The target is an anti-sigma factor antagonist from Bacteroidota. The site considered here is mostly helical, with a hydrophobic patch of leucines and methionine, a stretch of small residues, and several acidic side chains.

Target sequence: MLRIEKTIVQKSVILQLIGEVDASNSVELDDAIQTLVQEDAKSILVDGTGLEYISSAGLGVFMSYLEEFEEKQIVLVIFGLSDKVQQVFHILGLDQLINIKETKEEALEVVYAK

The binder is a nanobody of 121 residues, with three variable loops, CDR1 to CDR3, supported by a framework.

Starting sequence: QVQLVESGGGVVQPGRSLRLSCAASGFTIGLYIMGWYRQAPGKQRELVASIRGDSGKKNYADSVKGRFTISRDNSKNTMYLQMNSLKPEDTAVYYCAKIQIPDYYDLEFYWGQGTQVTVSS

Predicted structure:
């Protein structure tokens, strides 16, 4: 089960992910991100503190945006991942392709450095 | 079928250079995210460098920035890793990888068999 909550902090939009992302609900994550892109968001923070699990389908959603965000100069940062979930990103090396930070404050530093 | 064949590894002294090659077949290298990974003894595999298919944008692990350069030659369907100023901590098996995102967002990795790089006095 996945719940996605959106909040605005200063100049950034935060998507909070609660529960699990898998093939049955990855489209909900994609829809949430695509909506922000359509609203001209330039900074998207993903709050992973409530994220318990992510499958290859969930990882694929984030990876599918890499080129578009580079072209549109959209900053994406994920923060607050548990050690278990962070390790999934790290084993595949995706933490080198996607900005991942331990804390919300570190993630905001990436956004403000733009 | 997808095949990735690494070559160019060897034993070298600290401070020296090596150039790794990854010959790809069964797909067009310039259409995908390609990466060099390494795995040192007792450690987990880590992404060292990547190059994106559409933009050609390159990314590097902090430990290799300024020393390693990823490149590709689309006419030869080959990716390269130029490794300068090699250090003992660069000792690892180096793998090239194809990273594919199918239409349904299932992330897939295709790996070569690896080439050993050993940096020691």
């Amino acid at each position: 089960m996945l719940r996605i909550e959106k909040t605005i902090v200063q100049k950034s939009v935060i998507l909070q992910l609660i529960g699990e992302v898998d093939a049955s609900n990855s489209v909900e994550l994609d829809d949430a991100i695509q909506t922000l892109v359509q609203e001209d968001a330039k900074s998207i923070l993903v709050d992973g503190t409530g994220l318990e699990y992510i499958s290859s389908a969930g990882l694929g959603v984030f990876m599918s945006y890499l080129e578009e965000f580079e072209e549109k100069q959209i900053v994406l940062v994920i923060f607050g991942l548990s050690d278990k979930v962070q390790q999934v990103f790290h084993i595949l090396g995706l933490d080198q392709l996607i900005n991942i930070k331990e804390t919300k404050e570190e993630a905001l530093e990436v956004v403000y450095a733009k | 079928q997808v095949q990735l064949v690494e070559s160019g590894g060897g034993v070298v002294q600290p401070g020296r250079s090596l150039r790794l090659s990854c010959a790809a077949s069964g797909f067009t290298i310039g259409l995908y995210i390609m990466g060099w990974y390494r795995q040192a003894p007792g450690k987990q595999r880590e992404l060292v460098a990547s190059i994106r298919g559409d933009s050609g944008k390159k990314n590097y692990a902090d430990s290799v920035k300024g020393r390693f350069t990823i490149s590709r030659d689309n006419s030869k369907n080959t990716m390269y890793l130029q490794m300068n100023s090699l250090k003992p901590e660069d000792t690892a098996v180096y793998y090239c990888a194809k990273i594919q995102i199918p239409d349904y967002y299932d992330l897939e990795f295709y790996w070569g068999q690896g080439t050993q790089v050993t940096v020691s006095s």

All structures and all effects on binding described here are computed rather than measured. Residues are numbered sequentially along each chain, without an antibody numbering scheme. Each trial makes one or more replacements in the running best, which is initially the starting nanobody.

## Trial 1: Gly53Asn

Gly53Asn adds a side chain to a CDR2 residue that only grazes the target's Glu67. The prediction flags affinity as down, and the starting design stays. The variant cannot be placed reliably on the target, so contacts offer no explanation. Glycine may allow a loop shape that asparagine adopts less easily.

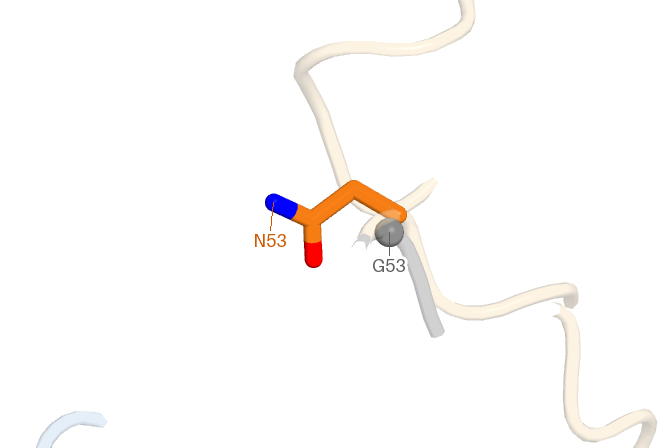
Gly53Asn is shown with the old residue in gray and the new in orange; target residues, blue in close-ups, are too distant to appear here. The close-ups each come from a single predicted structure, whose polar contacts are dashed; the description keeps to bonds found in a majority of the models.

## Trial 2: Ile33Leu, Asn59Arg and Leu107Tyr

Binder Ile33 in CDR1 lightly touches target Met63 and Leu66, Asn59 in CDR2 brushes target Gln96 and Leu97, and Leu107 in CDR3 rests against target Leu59 and Met63. When the three replacements are introduced, predicted binding declines, and none is kept. No dependable complex emerges. Tyrosine may be too bulky for the leucine's place, although the other replacements could share the blame.

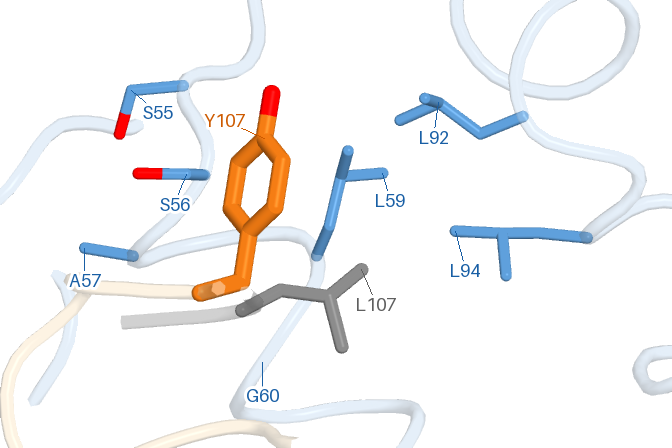
Leu107Tyr is laid onto the earlier design's pose, near target Ser56, Leu59, Gly60, Leu92 and Leu94.

## Trial 3: Ile101Val

Ile101Val shortens a CDR3 side chain that lies against target Gly60, Met63 and Ser64. Compared with the running best, the variant's computed binding is equivalent, so the starting design remains. Valine reaches the same residues, suggesting that isoleucine's extra methyl group contributes little.

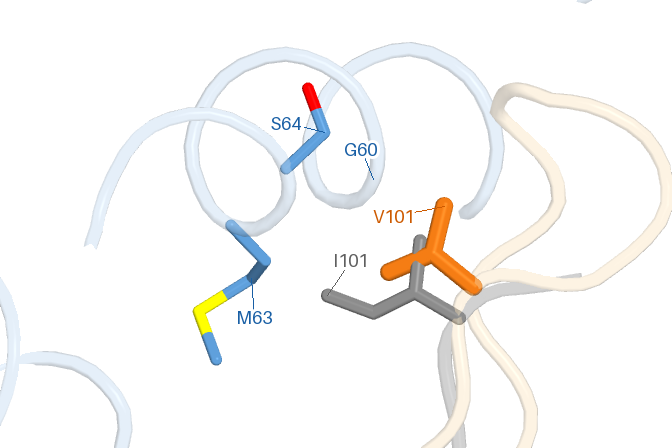
Ile101Val is shown beside target Gly60, Met63 and Ser64.

## Trial 4: Arg52Ile and Tyr105Lys

Binder Arg52 in CDR2 contacts target Leu66 and Glu67, with a hydrogen bond to the Leu66 backbone. Tyr105 in CDR3 hydrogen-bonds to target Asp30 and covers Gly60, Val61 and Ser64. Predicted affinity following Arg52Ile and Tyr105Lys turns out lower, and the pair is set aside. The variant's position on the target is uncertain. Losing arginine's reach and charge beside a glutamate is a plausible cause, but this trial cannot separate the two replacements.

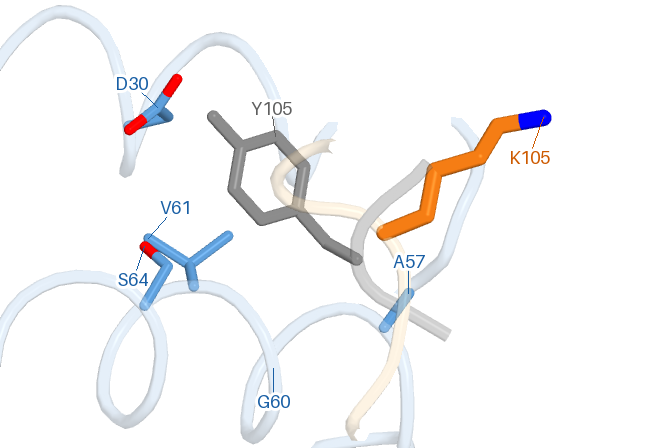
Tyr105Lys is shown with target Asp30, Ala57, Gly60, Val61 and Ser64.

## Trial 5: Asp54Arg, Ile101Val and Asp106Asn

Binder Asp54 in CDR2 sits against target Glu67, Ile101 meets target Gly60, Met63 and Ser64, and Asp106 in CDR3 skims target Ser56 and Ala57. Think of these replacements as a predicted upgrade to binding: all three enter the running best.

The binder's backbone at Arg54 and Gly53 now hydrogen-bonds to target Glu67, while Val101 and Asn106 keep their predecessors' contacts. Binder Ser55 loses its hydrogen bond to Glu67, and Tyr105 draws away from target Gly60 and Ser64. Since Ile101Val alone is neutral, the gain probably comes from the charge changes, which include replacing an aspartate that faces another acid.

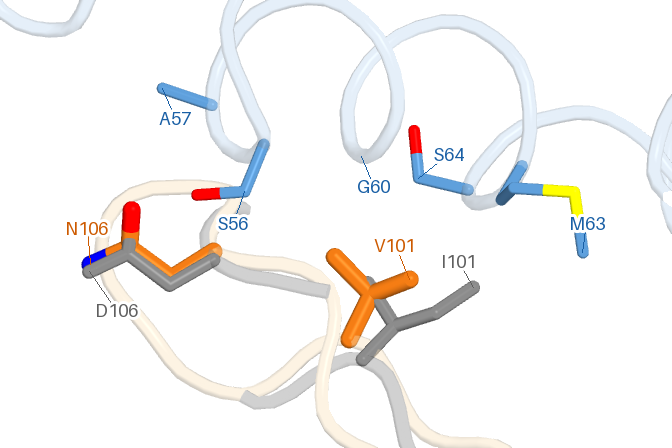
Ile101Val and Asp106Asn are shown with target Ser56, Ala57, Gly60, Met63 and Ser64.

## Trial 6: Ser50Leu, Asn106Leu and Leu107Val

Binder Ser50 has marginal contact with target Leu97, as Asn106 does with target Ser56 and Ala57. Binder Leu107 nestles against target Leu59, Met63 and Leu94 and shares a main-chain hydrogen bond with Ser56. Modelled binding after the replacements is far weaker, and they are dropped. No reliable arrangement is found for the pair of proteins. One possibility is that valine is too short to reach the hydrophobic patch.

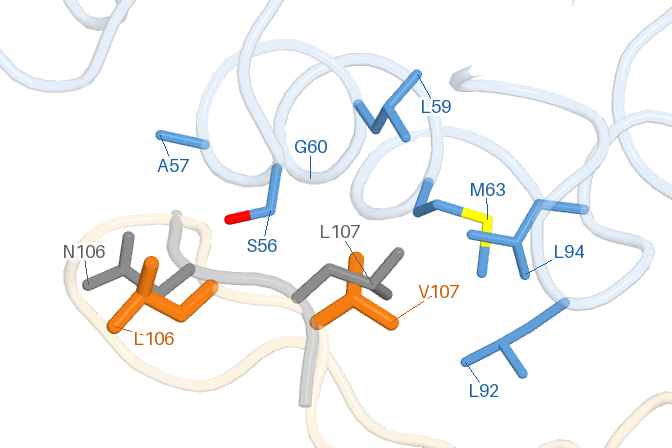
Leu107Val and Asn106Leu are shown with target Ser56, Ala57, Leu59, Met63 and Leu94.

## Trial 7: Tyr105Lys and Phe109Ile

In the running best, Tyr105 hydrogen-bonds to target Asp30 and touches Val61, while Phe109 in CDR3 leans on target Leu92. With Tyr105Lys and Phe109Ile, the prediction flags affinity as up, and both are carried forward.

Lys105 forms a salt bridge with target Asp30 and a hydrogen bond to Ser64, whereas Ile109 scarcely reaches target Leu92. The new charge pair is the likelier source of the gain, though it is not isolated here. Tyr105Lys also appears in trial 4, which shows why a losing combination does not rule out each of its parts.

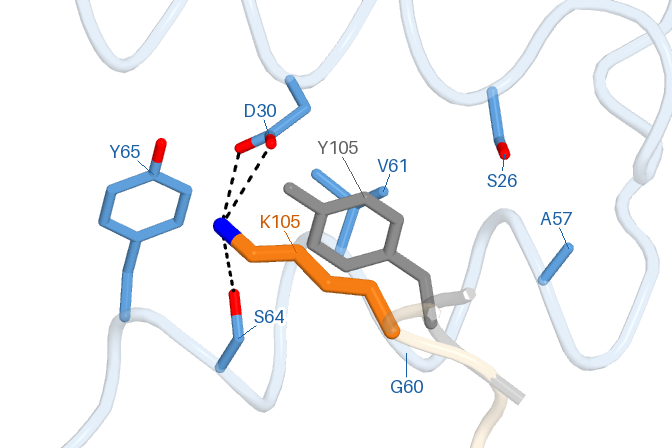
Tyr105Lys is shown among target Ser26, Asp30, Val61, Ser64 and Tyr65.

## Trial 8: Ser50Thr, Arg52Ser and Ile109Val

Binder Arg52 now lies against target Leu66 and forms a salt bridge with Glu70. Binder Ser50 and Ile109 just reach target Leu97 and Leu92, respectively. When these replacements are introduced, computed binding declines, so the running best stands.

Thr50 settles against target Leu97, and binder Val109 and Trp111 against target Leu92, but Ser52 manages only a faint contact with target Glu67. The added packing apparently fails to make up for the arginine's lost interactions.

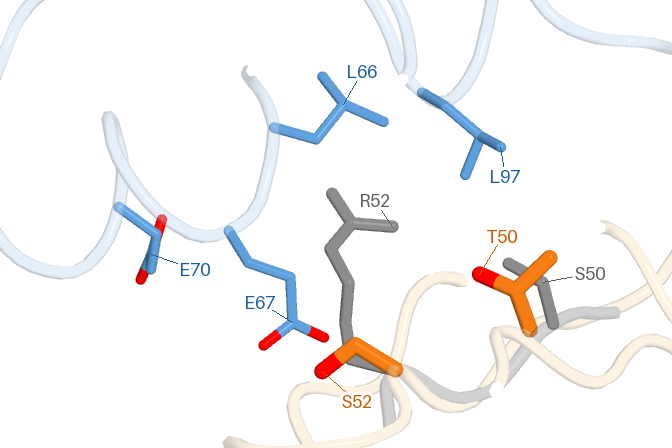
Arg52Ser and Ser50Thr are shown with target Leu66, Glu67, Glu70 and Leu97.

## Trial 9: Gly30Ser, Val101Ile and Asn106Gly

Binder Gly30 in CDR1 has no lasting target contact, and Val101 touches target Gly60 and Met63. Binder Asn106 hydrogen-bonds to target Ser56 and the backbone of Ala57. Against the running best, the variant's predicted binding is worse, and it is discarded.

Ser30 remains uninvolved, and Ile101 adds contact with target Ser64. Gly106 loses the hydrogen bonds and may also loosen the loop, making it the most plausible cause.

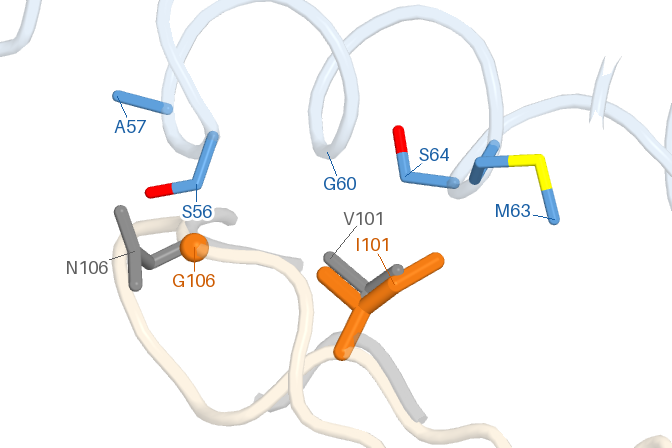
Val101Ile and Asn106Gly are shown with target Ser56, Ala57, Gly60, Met63 and Ser64.

## Trial 10: Arg52Tyr and Leu107Gln

Binder Arg52 contacts target Leu66 and pairs with Glu70, while binder Leu107 meets target Leu59 and Leu94 and bonds to the Ser56 backbone. Computed affinity following the replacements turns out far lower, and neither is kept. The model finds no convincing placement. Removing a salt bridge while putting a polar amide on a hydrophobic patch probably disturbs two anchors at once.

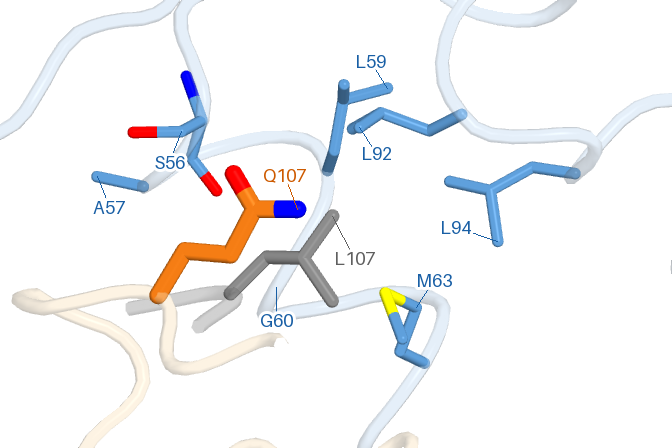
Leu107Gln is shown with target Ser56, Leu59, Met63, Leu92 and Leu94.

## Trial 11: Lys105Tyr

Lys105Tyr restores the starting residue in place of a lysine that pairs with target Asp30 and hydrogen-bonds to Ser64. Think of it as a downgrade to predicted binding, so lysine stays.

Tyrosine touches target Asp30, Val61 and Ser64, but offers Asp30 a neutral hydrogen bond instead of a salt bridge and makes none to Ser64. This single replacement isolates lysine's advantage and suggests that complementary charge matters more here than aromatic surface.

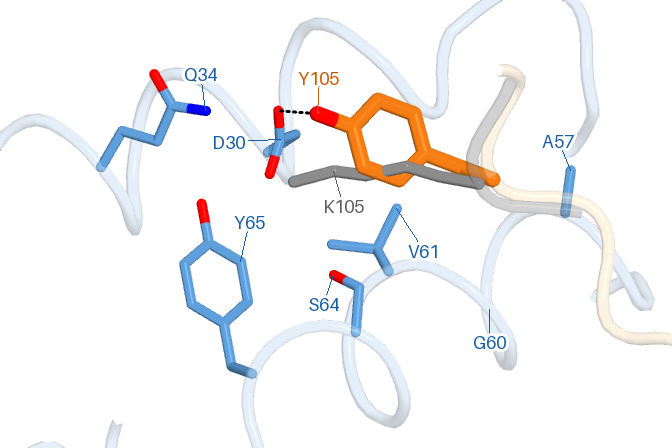
Lys105Tyr is shown with target Asp30, Gln34, Val61, Ser64 and Tyr65.

## Trial 12: Pro102Asp

Pro102Asp changes a CDR3 residue that makes no persistent contact with the target. Predicted binding after the replacement is far stronger, and the variant becomes the running best. Asp102 has no regular partner on the target either, so contacts do not explain the result. Proline restricts the backbone, and its removal might let the loop settle more favorably, but that is conjecture.

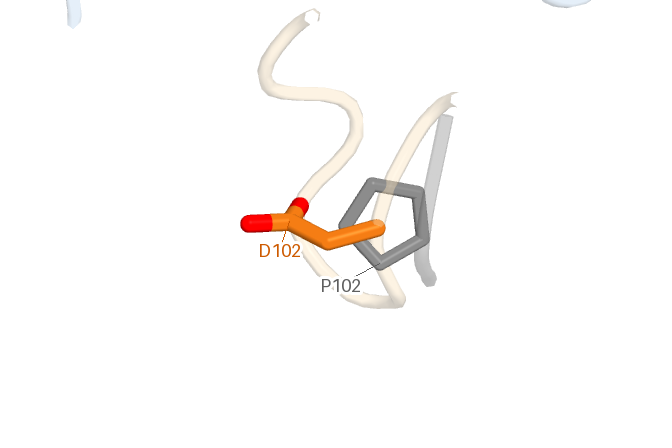
Pro102Asp is shown with no target residue near enough to be drawn.

## Trial 13: Arg52Asn, Arg54Lys and Asn106Gly

Binder Arg52 now lies along target Leu66 and Glu67 and pairs with Glu70. Binder Arg54 contacts target Glu67 and forms a salt bridge with Glu71, and Asn106 touches target Ala57. The prediction flags affinity as sharply down, and the replacements are rejected.

Asn52 hydrogen-bonds to target Glu70, Lys54 keeps only a backbone bond to target Glu67, and Gly106 makes glancing contacts. The arginines' salt bridges vanish, along with that of binder Lys57 to Glu70 and the backbone bonds of binder Leu47 and Ala61 to target Gln96. Disruption of the charge network probably accounts for much of the loss.

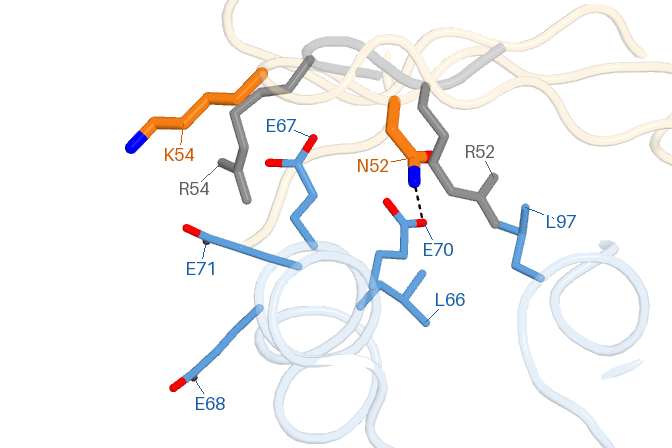
Arg52Asn and Arg54Lys are shown with target Leu66, Glu67, Glu68, Glu70 and Glu71.

## Trial 14: Ile33Tyr and Arg52Asn

Binder Ile33 skirts target Met63, Leu66 and Glu67, while Arg52 engages target Leu66, Glu67 and Glu70. When Ile33Tyr and Arg52Asn are introduced, modelled binding declines, leaving the running best unchanged.

Tyr33 only brushes target Leu66, and Asn52 again trades the salt bridge to target Glu70 for a hydrogen bond. Binder Arg54 gains a salt bridge with target Glu67, while Leu107 loses target Met63. Retaining Arg54 and Asn106 may explain why the decline is smaller than in trial 13.

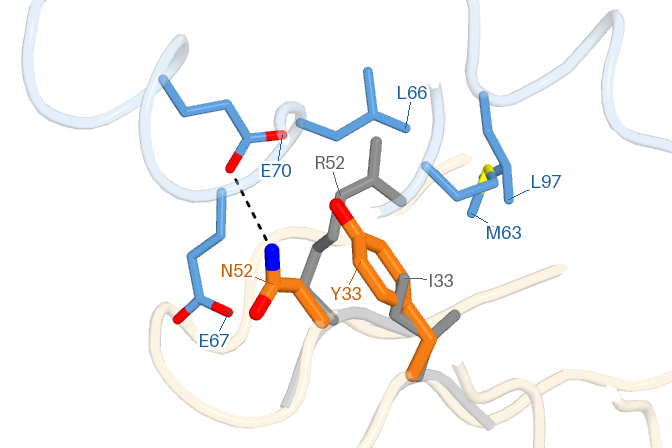
Arg52Asn and Ile33Tyr are shown with target Met63, Leu66, Glu67, Glu70 and Leu97.

## Trial 15: Ser55Asp

Ser55Asp alters a CDR2 residue at the fringe of target Glu67 and Glu70. Set against the running best, the variant's computed binding is worse, so serine stays. Asp55 hardly touches Glu70, binder Arg52 loses contact with target Leu66, and binder Leu107 with target Met63. Repulsion between the new carboxylate and the glutamates may shift the interface.

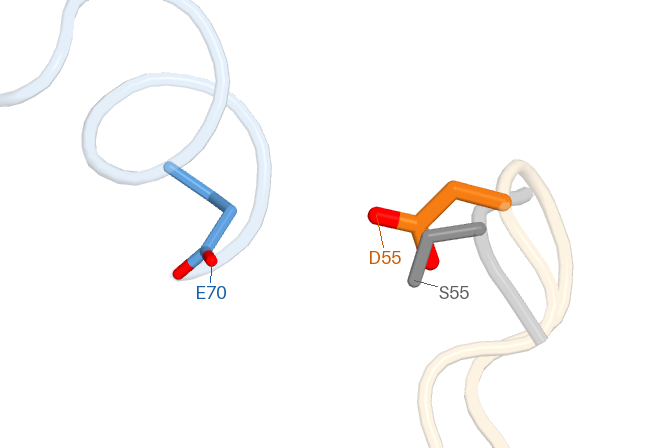
Ser55Asp is shown beside target Glu70.

## Trial 16: Arg54His and Leu107His

Binder Arg54 contacts target Glu67 and pairs with Glu71, while Leu107 sits on target Leu59, Met63 and Leu94 and bonds to the Ser56 backbone. Predicted affinity following the replacements turns out much lower, and both are dropped.

His54 keeps the Glu67 contacts but loses the salt bridge. His107 leaves the hydrophobic patch for target Ser56, Ala57 and Gly60, and packing loosens at binder Asn59, Val101 and Lys105. New contacts, including a salt bridge from binder Arg52 to target Glu67, do not appear to compensate. Histidine, polar and mostly uncharged, seems a poor substitute for either residue.

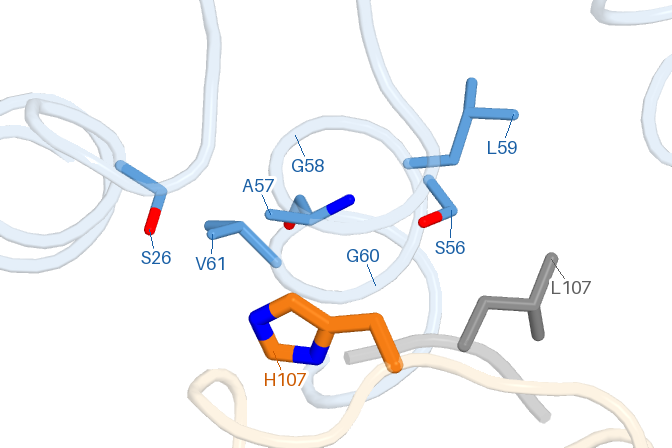
Leu107His is shown with target Ser56, Ala57, Gly58, Leu59 and Gly60.

## Trial 17: Arg52Met, Asn106Met and Leu107Thr

Binder Arg52 pairs with target Glu70, Asn106 touches target Ala57, and Leu107 covers target Leu59, Met63 and Leu94. Think of these replacements as a large downgrade to expected binding; none is retained.

Met52 preserves contact with target Leu66 and Glu67 but cannot form a salt bridge. Met106 meets target Ser56 and Ala57, and Thr107 only grazes target Gly60 and Met63. As in trial 10, the combined loss of charge pairing and hydrophobic contact is the likely reason.

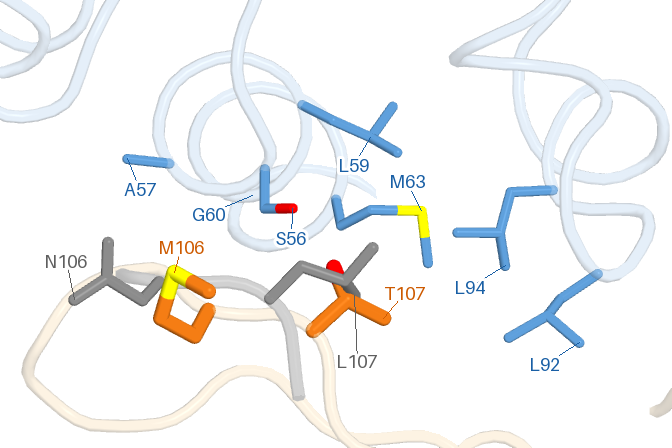
Leu107Thr and Asn106Met are shown with target Ser56, Ala57, Leu59, Gly60, Met63 and Leu94.

## The resulting design

The overall best is the variant from trial 12, which is predicted to bind far better than the start and has a confidently modelled interface. It carries Asp54Arg, Ile101Val, Pro102Asp, Tyr105Lys, Asp106Asn and Phe109Ile.

Final sequence: QVQLVESGGGVVQPGRSLRLSCAASGFTIGLYIMGWYRQAPGKQRELVASIRGRSGKKNYADSVKGRFTISRDNSKNTMYLQMNSLKPEDTAVYYCAKIQVDDYKNLEIYWGQGTQVTVSS

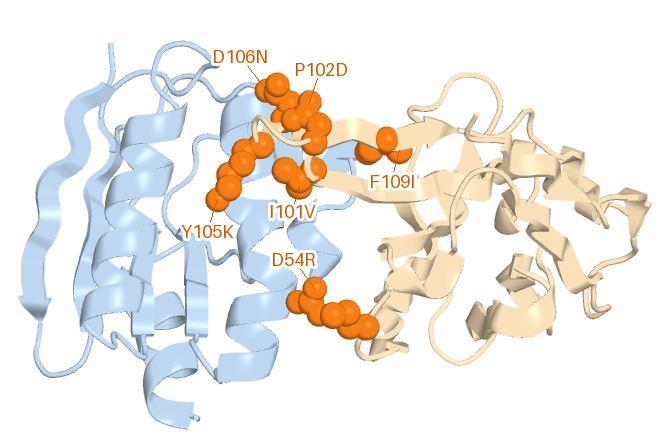
The whole complex is shown with the target in pale blue, the binder in pale orange and the side chains that differ from the start as orange spheres.

## What the target wants

The predictions favor long, positive side chains facing the target's acids: binder Arg52 and Lys57 at target Glu70, Arg54 at target Glu67 and Glu71, and Lys105 at target Asp30. They also favor leucine at binder position 107, against target Leu59, Met63 and Leu94. Every variant that replaces Arg52 or Leu107 fares worse, although each carries other replacements too.

Around these anchors, binder position 101 accepts valine or isoleucine, asparagine appears to suit 106, and aspartate is strongly preferred to proline at 102 despite making no consistent contact. Framework residues Tyr37, Gln44, Leu47 and Ala61 meet the target between Gln87 and Gln96, but their preferences are untested.

The predictions argue against acidic side chains in CDR2 beside the target's glutamates, uncharged residues at binder position 52, and shorter, polar or aromatic substitutes for Leu107.